The starting design was a nanobody (VHH) modelled against glucose-inhibited division protein B from Halomonas, where it sat across several strands and their adjoining loops.

Target sequence: MVVLALLALTACSDREEKVRQATLAVLVNQAEQLDGSRVATQGVVRHFEDPLHYWIEDEDLNRVEIFPHERIAPHLGETVRVVGVFEYSSAEGRRVTLESVEPIKTP

Starting nanobody: EVQLVESGGGLVQAGGSLRLSCAASGRNFRFFDFGWFRQAPGKERTFVARILSDGITTYYADSVKGRFTISRDNAKNTVYLQMNSLKPEDTAIYYCAAADIRYVRHDNTYWGQGTQVTVSS

Structure prediction before any mutation:
Amino acid sequence: MVVLALLALTACSDREEKVRQATLAVLVNQAEQLDGSRVATQGVVRHFEDPLHYWIEDEDLNRVEIFPHERIAPHLGETVRVVGVFEYSSAEGRRVTLESVEPIKTP
Amino acid sequence: EVQLVESGGGLVQAGGSLRLSCAASGRNFRFFDFGWFRQAPGKERTFVARILSDGITTYYADSVKGRFTISRDNAKNTVYLQMNSLKPEDTAIYYCAAADIRYVRHDNTYWGQGTQVTVSS
């Protein structure tokens, strides 16, 4: 009984993907290794309107595109912490599909 | 697709001033954010200043705030870094960088070859 409960907890732990803490610099420099991972990162939200896209960036010009647009758009100009699935390909670049977004205070 | 050429570096005594220029060739200058970065011997390249494509929004590293001013002239396709009250720790190779805001998904950052700034005590 107790051993089965421990194995079940281990199995549940293996099924839940761990959120990786990563700076934007790490996401840019290790994009292939981190492709498909759940990540937590932060940056300032910017956009361009034609074509429409949103991204977060740091002061070193490291950038990751953010989707979906309707969830990130209210945070334009803010510094945010995001959690989501990171994806990279040479064709699509670096992107995070949001699971959560929270504004954080800038100094 | 964009080439960047820095100029204006040189030797200056502490307390002096220099103005760096970054000439950009290529089309669509107005769609680029520009930045200045610097690399001291044996150190990683670090952020100095950035000016956004709007020509108004600027950012500075804490170590240069109040001493350095970034600006851009879209008619001349040129970005400037006015450096005042120079200190020996400002000695580095200074690089201009450009990022096309239309294509963030792809690697669209361009770098110049750098210009040496040396500040003597």

Every structure and effect on binding described here came from prediction, so each is a plausible estimate rather than a measurement. Residues are numbered sequentially along each chain, without an antibody numbering scheme.

The binder's F31 in CDR1, with I101 and R102 in CDR3, gathered around target F48, while binder I101 and V104 lay against target W55. Binder D33 formed salt bridges with target R46 and R63, binder R50 with target E57, and binder R105 with target E65 and E92. In CDR2, binder L52 rested on target R46, and the framework's F37 and F47 met target D60 and E59, respectively.

## Variant 1

The substitutions L52Y, A99P and R102K together strengthened the modelled interaction, and this variant became the current lead. Binder Y52 kept leucine's contact with target R46, offering an aromatic ring of the kind that suits arginine's flat, charged end. In CDR3, P99 settled against target L61, which alanine had only grazed, and K102 touched target P51 as well as F48.

Elsewhere, the backbone of binder D100 gained a hydrogen bond to target R63 and binder Y103 met target P51, although the losses included binder D33's salt bridge to target R63. A better-seated CDR3 may explain the gain, but no single substitution could be credited.

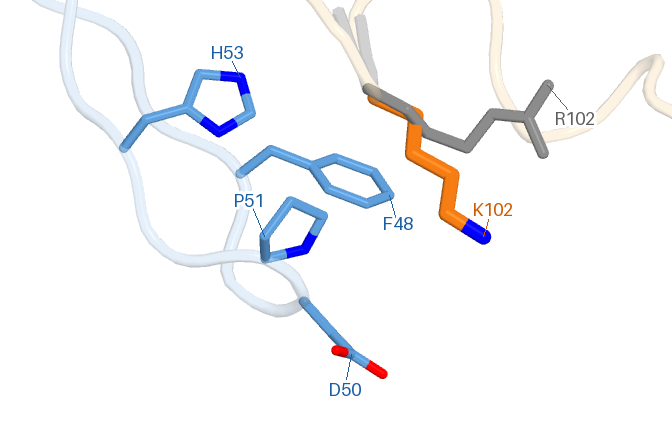
R102K is shown near target F48, D50, P51 and H53, with the old side chain gray, the new one orange and target residues blue. The close-ups each come from a single predicted structure, whose polar contacts are dashed; the discussion ignores those that don't recur across predictions.

## Variant 2

With F29L and I101V, predicted affinity was much higher, and both substitutions were carried forward. Binder position 29 in CDR1 had no lasting contact with the target before or after. In CDR3, V101 did what isoleucine had done, lying against target F48 and W55 and hydrogen bonding through its backbone to target H53. These unchanged contacts did not explain so large a gain. The smaller valine may have fitted the aromatic patch more comfortably, or leucine may have helped shape CDR1.

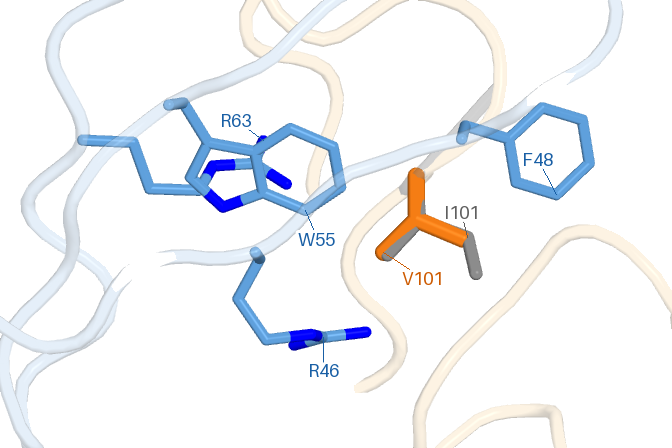
I101V is shown with target R46, F48, W55 and R63.

## Variant 3

Combining F31I with Y52W gave a variant that scored far below the current lead. Binder I31 still touched target F48, and binder W52 reached target V44 in addition to R46, so a wider reach was no guarantee of improvement. Losing an aromatic partner for target F48 could have been costly, as could accommodating tryptophan's larger ring system. Neither substitution was kept.

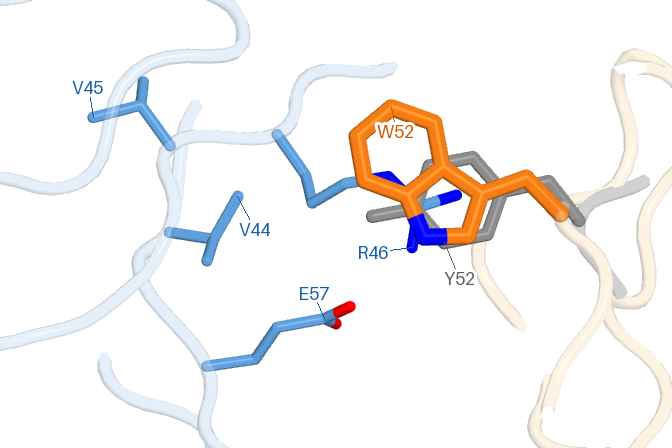
Y52W is shown with target V44, V45, R46 and E57.

## Variant 4

Three CDR2 substitutions, R50K, I56S and Y59S, were predicted to strengthen binding, making this variant the current lead. Binder K50 preserved the salt bridge to target E57 and remained near the like-charged target R46, but lacked arginine's contact with target L61. Binder position 56 stayed out of steady contact, and binder position 59 gave up a faint touch on target V44. No new contact accounted for the improvement, though lysine evidently sufficed for the charge pair.

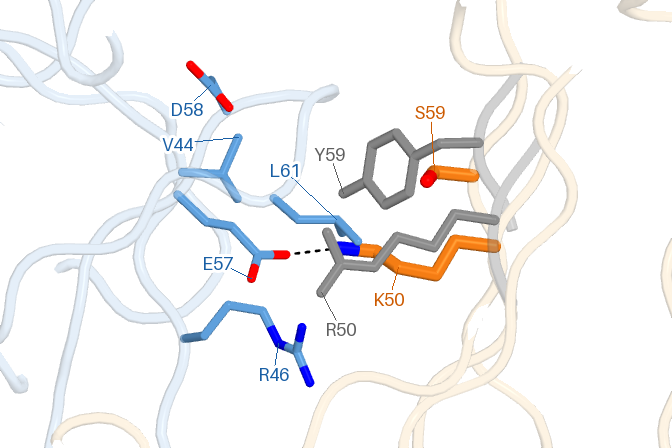
R50K and Y59S are shown with target V44, R46, E57, D58 and L61.

## Variant 5

The modelled interaction became much weaker with F31I, Y52R and D107M, and the current lead stood. The variant could not be placed reliably on the target, leaving only the old contacts to reason from. Binder D107 in CDR3 had formed salt bridges with target R63 and R94, which neutral methionine cannot do. Y52R put a positive charge at a position that had faced target R46, and F31I removed the ring beside target F48. Any of these could have contributed.

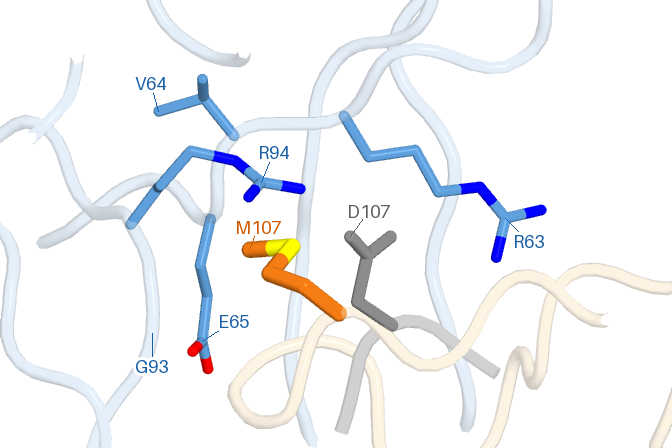
D107M is shown with target R63, E65, G93 and R94.

## Variant 6

A variant carrying K50N, Y52W and Y103F had much lower predicted affinity and was set aside. Binder N50 touched target L61, but the salt bridge to target E57 was gone. Binder W52 stayed on target R46 and hydrogen bonded to target E57, while binder F103 retained the contact with target P51. Further away, binder D33 regained its bridge to target R63 and binder V104 lost target E65. One reading is that the new interactions could not replace the charge pair at position 50.

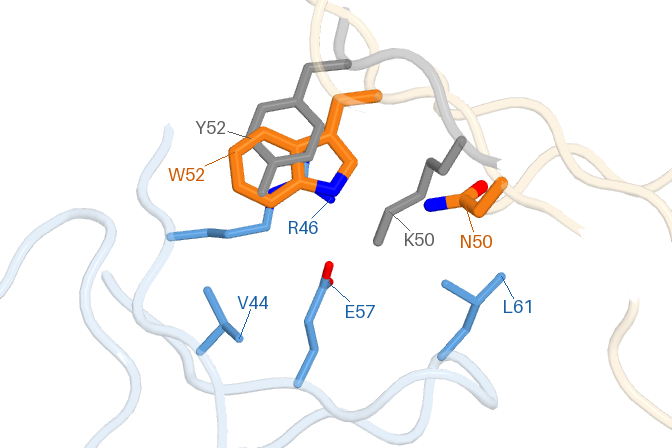
Y52W and K50N are shown with target V44, R46, E57 and L61.

## Variant 7

F31L, K102V and T109Y were predicted to weaken binding greatly and were not retained. No dependable binding arrangement emerged. In the current lead, binder F31 and K102 both leaned on target F48, with the lysine also reaching target P51. Leucine has no ring and valine lacks lysine's long carbon chain, so coverage of this patch may have suffered. Tyrosine also added bulk at binder position 109, which had only brushed target L61 and R63.

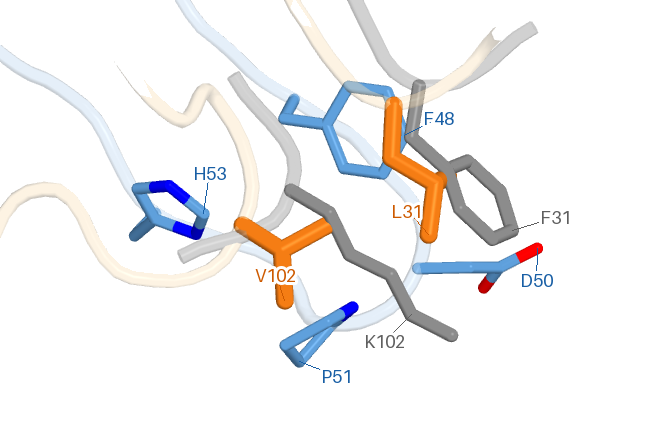
K102V and F31L are shown with target F48, D50, P51 and H53.

## Variant 8

With D33Y, Y52W and R105T, the design scored far below the current lead, which stayed in place. Its position on the target was uncertain. D33Y removed the acidic partner of target R46 while Y52W enlarged another of that arginine's neighbours, possibly crowding it. In CDR3, R105T shortened a side chain that had reached target E92 and removed a charge suited to that acidic residue.

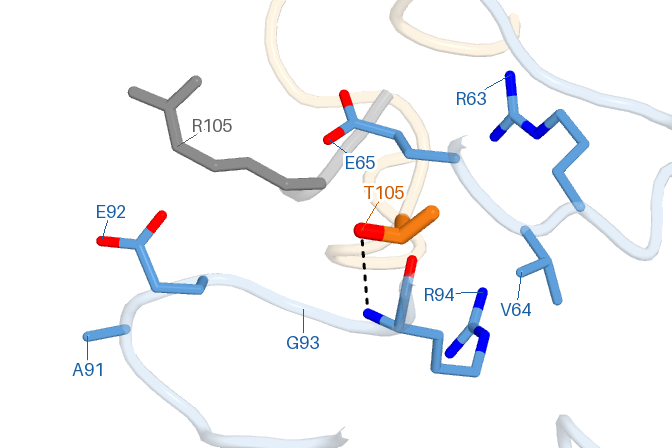
R105T is shown with target R63, E65, A91, E92 and R94.

## Variant 9

The CDR3 substitutions D100V, Y103E and V104I lowered predicted affinity sharply and were dropped. The prediction offered no trustworthy placement. Binder D100 had bonded to target R63 through its backbone, so valine could have disturbed that bond indirectly by altering the loop. Y103E replaced a ring lying on target P51 with a charged group. Binder V104 had nestled among target H53, W55, R63 and E65, where even one extra carbon might have been awkward.

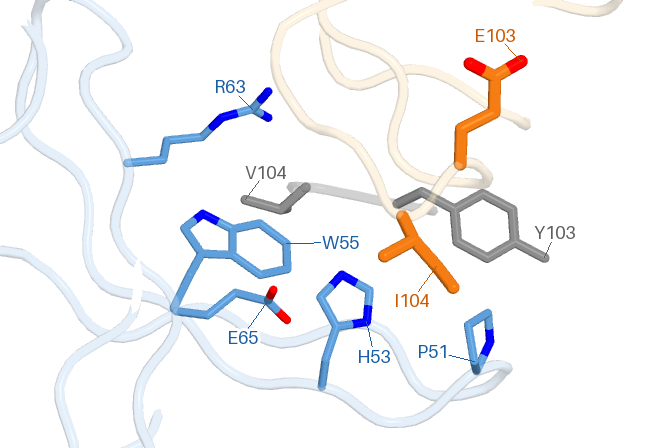
V104I and Y103E are shown near target P51, H53, W55, R63 and E65, with the variant laid onto the earlier design's pose.

## Variant 10

K50R and K102R restored two original arginines alongside N108Q, and the modelled interaction got much weaker. Binder R50 kept the bridge to target E57, and binder Q108, like asparagine, only skimmed target R63. The clearer changes lay elsewhere in CDR3: R102 made just glancing contact with target F48, P51 and H53, while binder Y103 lost target P51 and binder V104 lost target E65. This loosening suggested that lysine suited position 102 better despite the identical charge. The current lead kept both lysines.

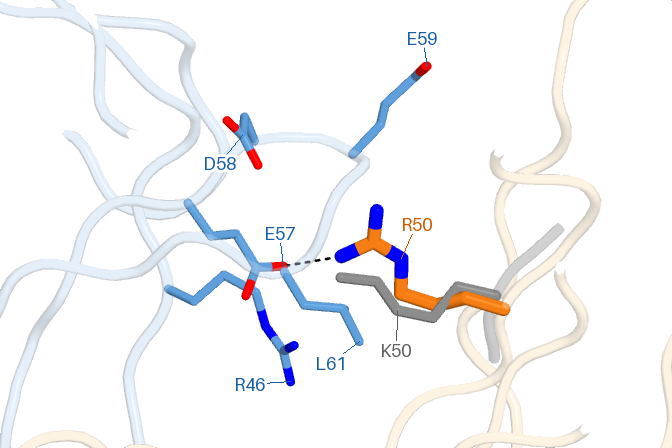
K50R is shown with target R46, E57, D58, E59 and L61.

## Variant 11

Predicted affinity was far lower with F31A and Y52D, so neither was adopted. Binder A31 scarcely reached target F48, whereas binder D52 formed a new salt bridge with target R46. That attractive-looking pair came with the removal of two aromatic side chains, and the lost packing probably outweighed it.

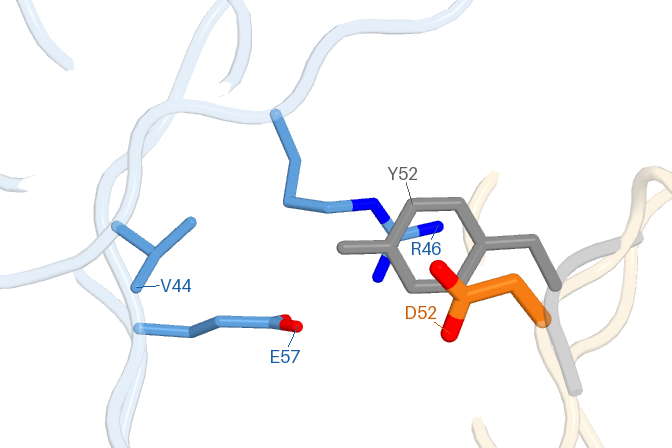
Y52D is shown with target V44, R46 and E57.

## Variant 12

The variant with S56G, P99F and K102R scored far below the current lead and was discarded. Binder G56 made no consistent contact, and binder F99 touched target R63 as well as L61. Binder D33 gained a bridge to target R63, and binder Y52 a hydrogen bond to target E57. However, binder R102 and Y103 both lacked contact with target P51, and binder D100 lost its backbone bond to target R63. Much of the CDR3 seating gained in variant 1 was thus undone, a plausible cause of the decline.

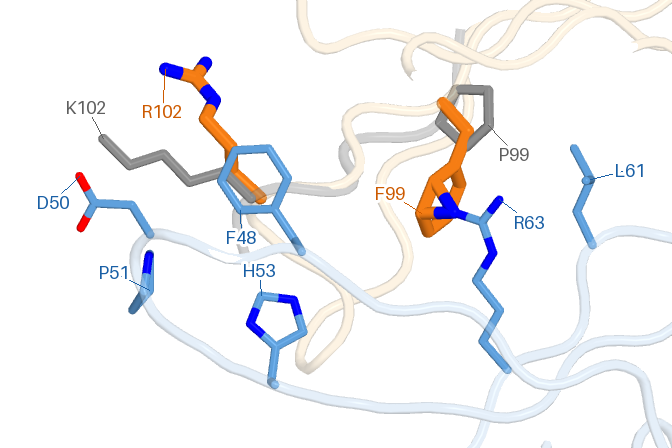
K102R and P99F are shown with target F48, P51, H53, L61 and R63.

## Variant 13

Together, D33S, D107T and T109D were predicted to weaken binding severely, leaving the current lead unchanged. The complex could not be modelled with confidence. Binder D33 had paired with target R46, and binder D107 with target R63 and R94. Serine and threonine can hydrogen bond but carry no charge, and a new aspartate at binder position 109 apparently did not make up the difference.

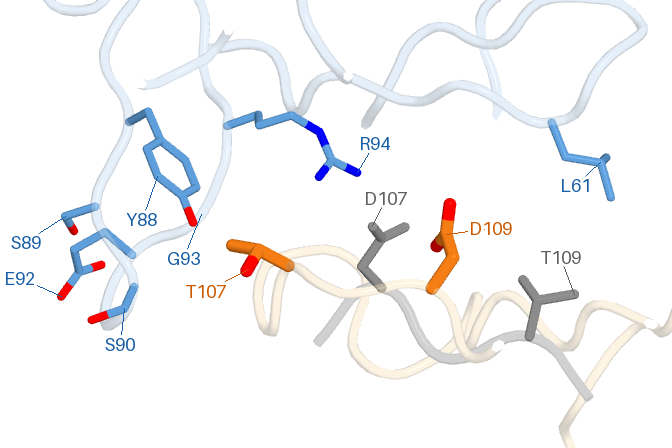
D107T and T109D are shown with target L61, Y88, E92 and R94.

## Variant 14

P99Q and V101Y made the modelled interaction far weaker and were not carried forward. Without a reliable placement, the new contacts were unknown. Glutamine removed the backbone restraint of the proline beside target L61. Tyrosine may have been too large for the space that binder V101 had occupied against target F48 and W55, even though aromatic rings often pair well.

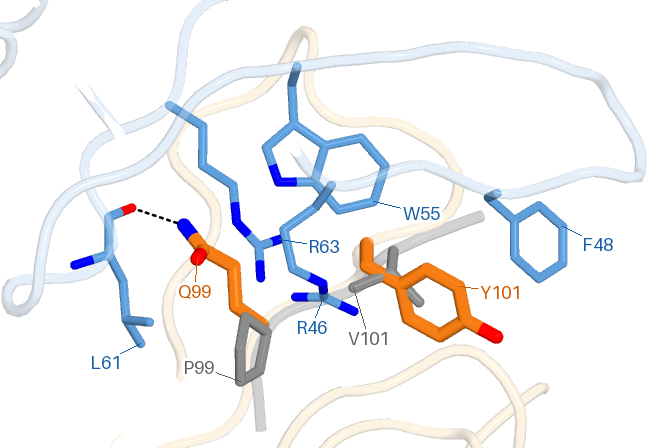
V101Y and P99Q are shown with target R46, F48, W55, L61 and R63.

## Variant 15

Pairing Y103L with D107Y gave much lower predicted affinity, and the current lead remained. Binder L103 no longer held target P51. Binder Y107 lay against target R63, but the aspartate's salt bridges to target R63 and R94 vanished, as did binder D100's backbone bond. Gains elsewhere, including binder D33 with target R63 and binder Y52 with target E57, seemingly could not offset these CDR3 losses.

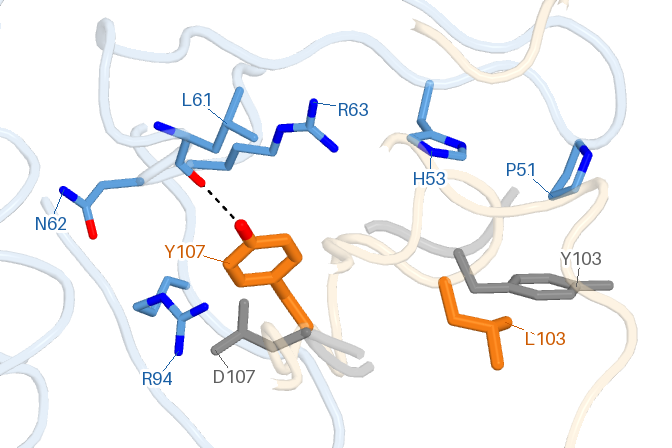
D107Y and Y103L are shown with target P51, H53, L61, R63 and R94.

## Variant 16

With V101S and Y103I, the variant scored far below the current lead and was not kept. How it would sit remained unresolved. Small, polar serine was probably a poor match for target F48 and W55, and isoleucine lacked the flat ring that binder Y103 had offered target P51. The two effects could not be separated.

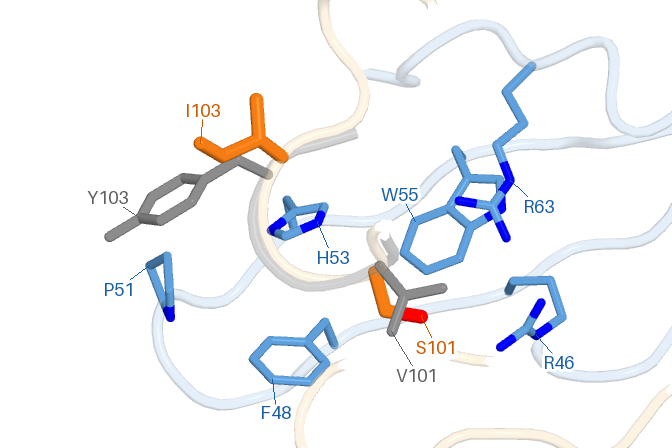
V101S and Y103I are shown with target F48, P51, H53 and W55.

## The resulting design

The best design overall was variant 4, which carried F29L, R50K, L52Y, I56S, Y59S, A99P, I101V and R102K. Its predicted affinity was far higher than that of the start, and its interface was modelled with confidence.

Final nanobody: EVQLVESGGGLVQAGGSLRLSCAASGRNLRFFDFGWFRQAPGKERTFVAKIYSDGSTTSYADSVKGRFTISRDNAKNTVYLQMNSLKPEDTAIYYCAAPDVKYVRHDNTYWGQGTQVTVSS

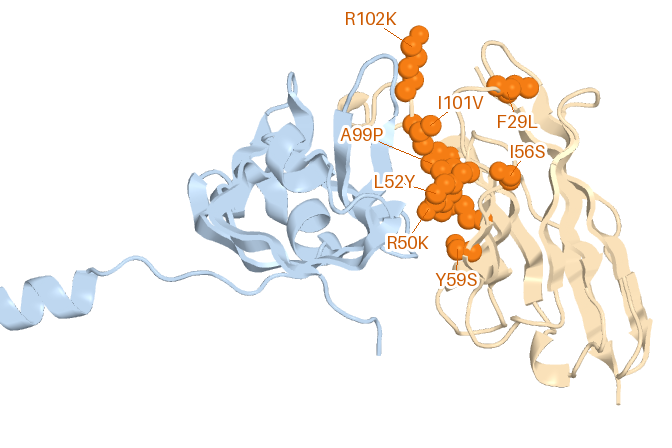
The whole final complex is shown with the target pale blue, the binder pale orange and the side chains that differ from the start as orange spheres.

## What this target wants from a binder

Because substitutions always came in groups, preferences at single positions are inferences. The predictions favored close nonpolar coverage of target F48, P51 and W55, supplied by an aromatic F31, a compact V101, the long chain of K102 and the ring of Y103 on the binder. Binder V104 filled in beside target H53 and W55, binder P99 met target L61, and the binder's backbone at 100 and 101 hydrogen bonded to target R63 and H53.

Around that patch, the predictions favored complementary charges: binder D33 for target R46, binder D107 for target R63 and R94, and binder K50 for target E57. Tyrosine at binder position 52 gave target R46 a packing partner, while binder R105 lay against target E92 and framework F37 and F47 covered target L61 and E59.

The binder changes to avoid, judging from the combinations predicted to weaken binding, were removing the ring at 31 or 103, neutralizing 33, 50 or 107, replacing P99, returning to arginine at 102, making 101 bulky or polar, and putting tryptophan or a charged residue at 52. New contacts elsewhere did not rescue predicted affinity when CDR3 lost its close fit.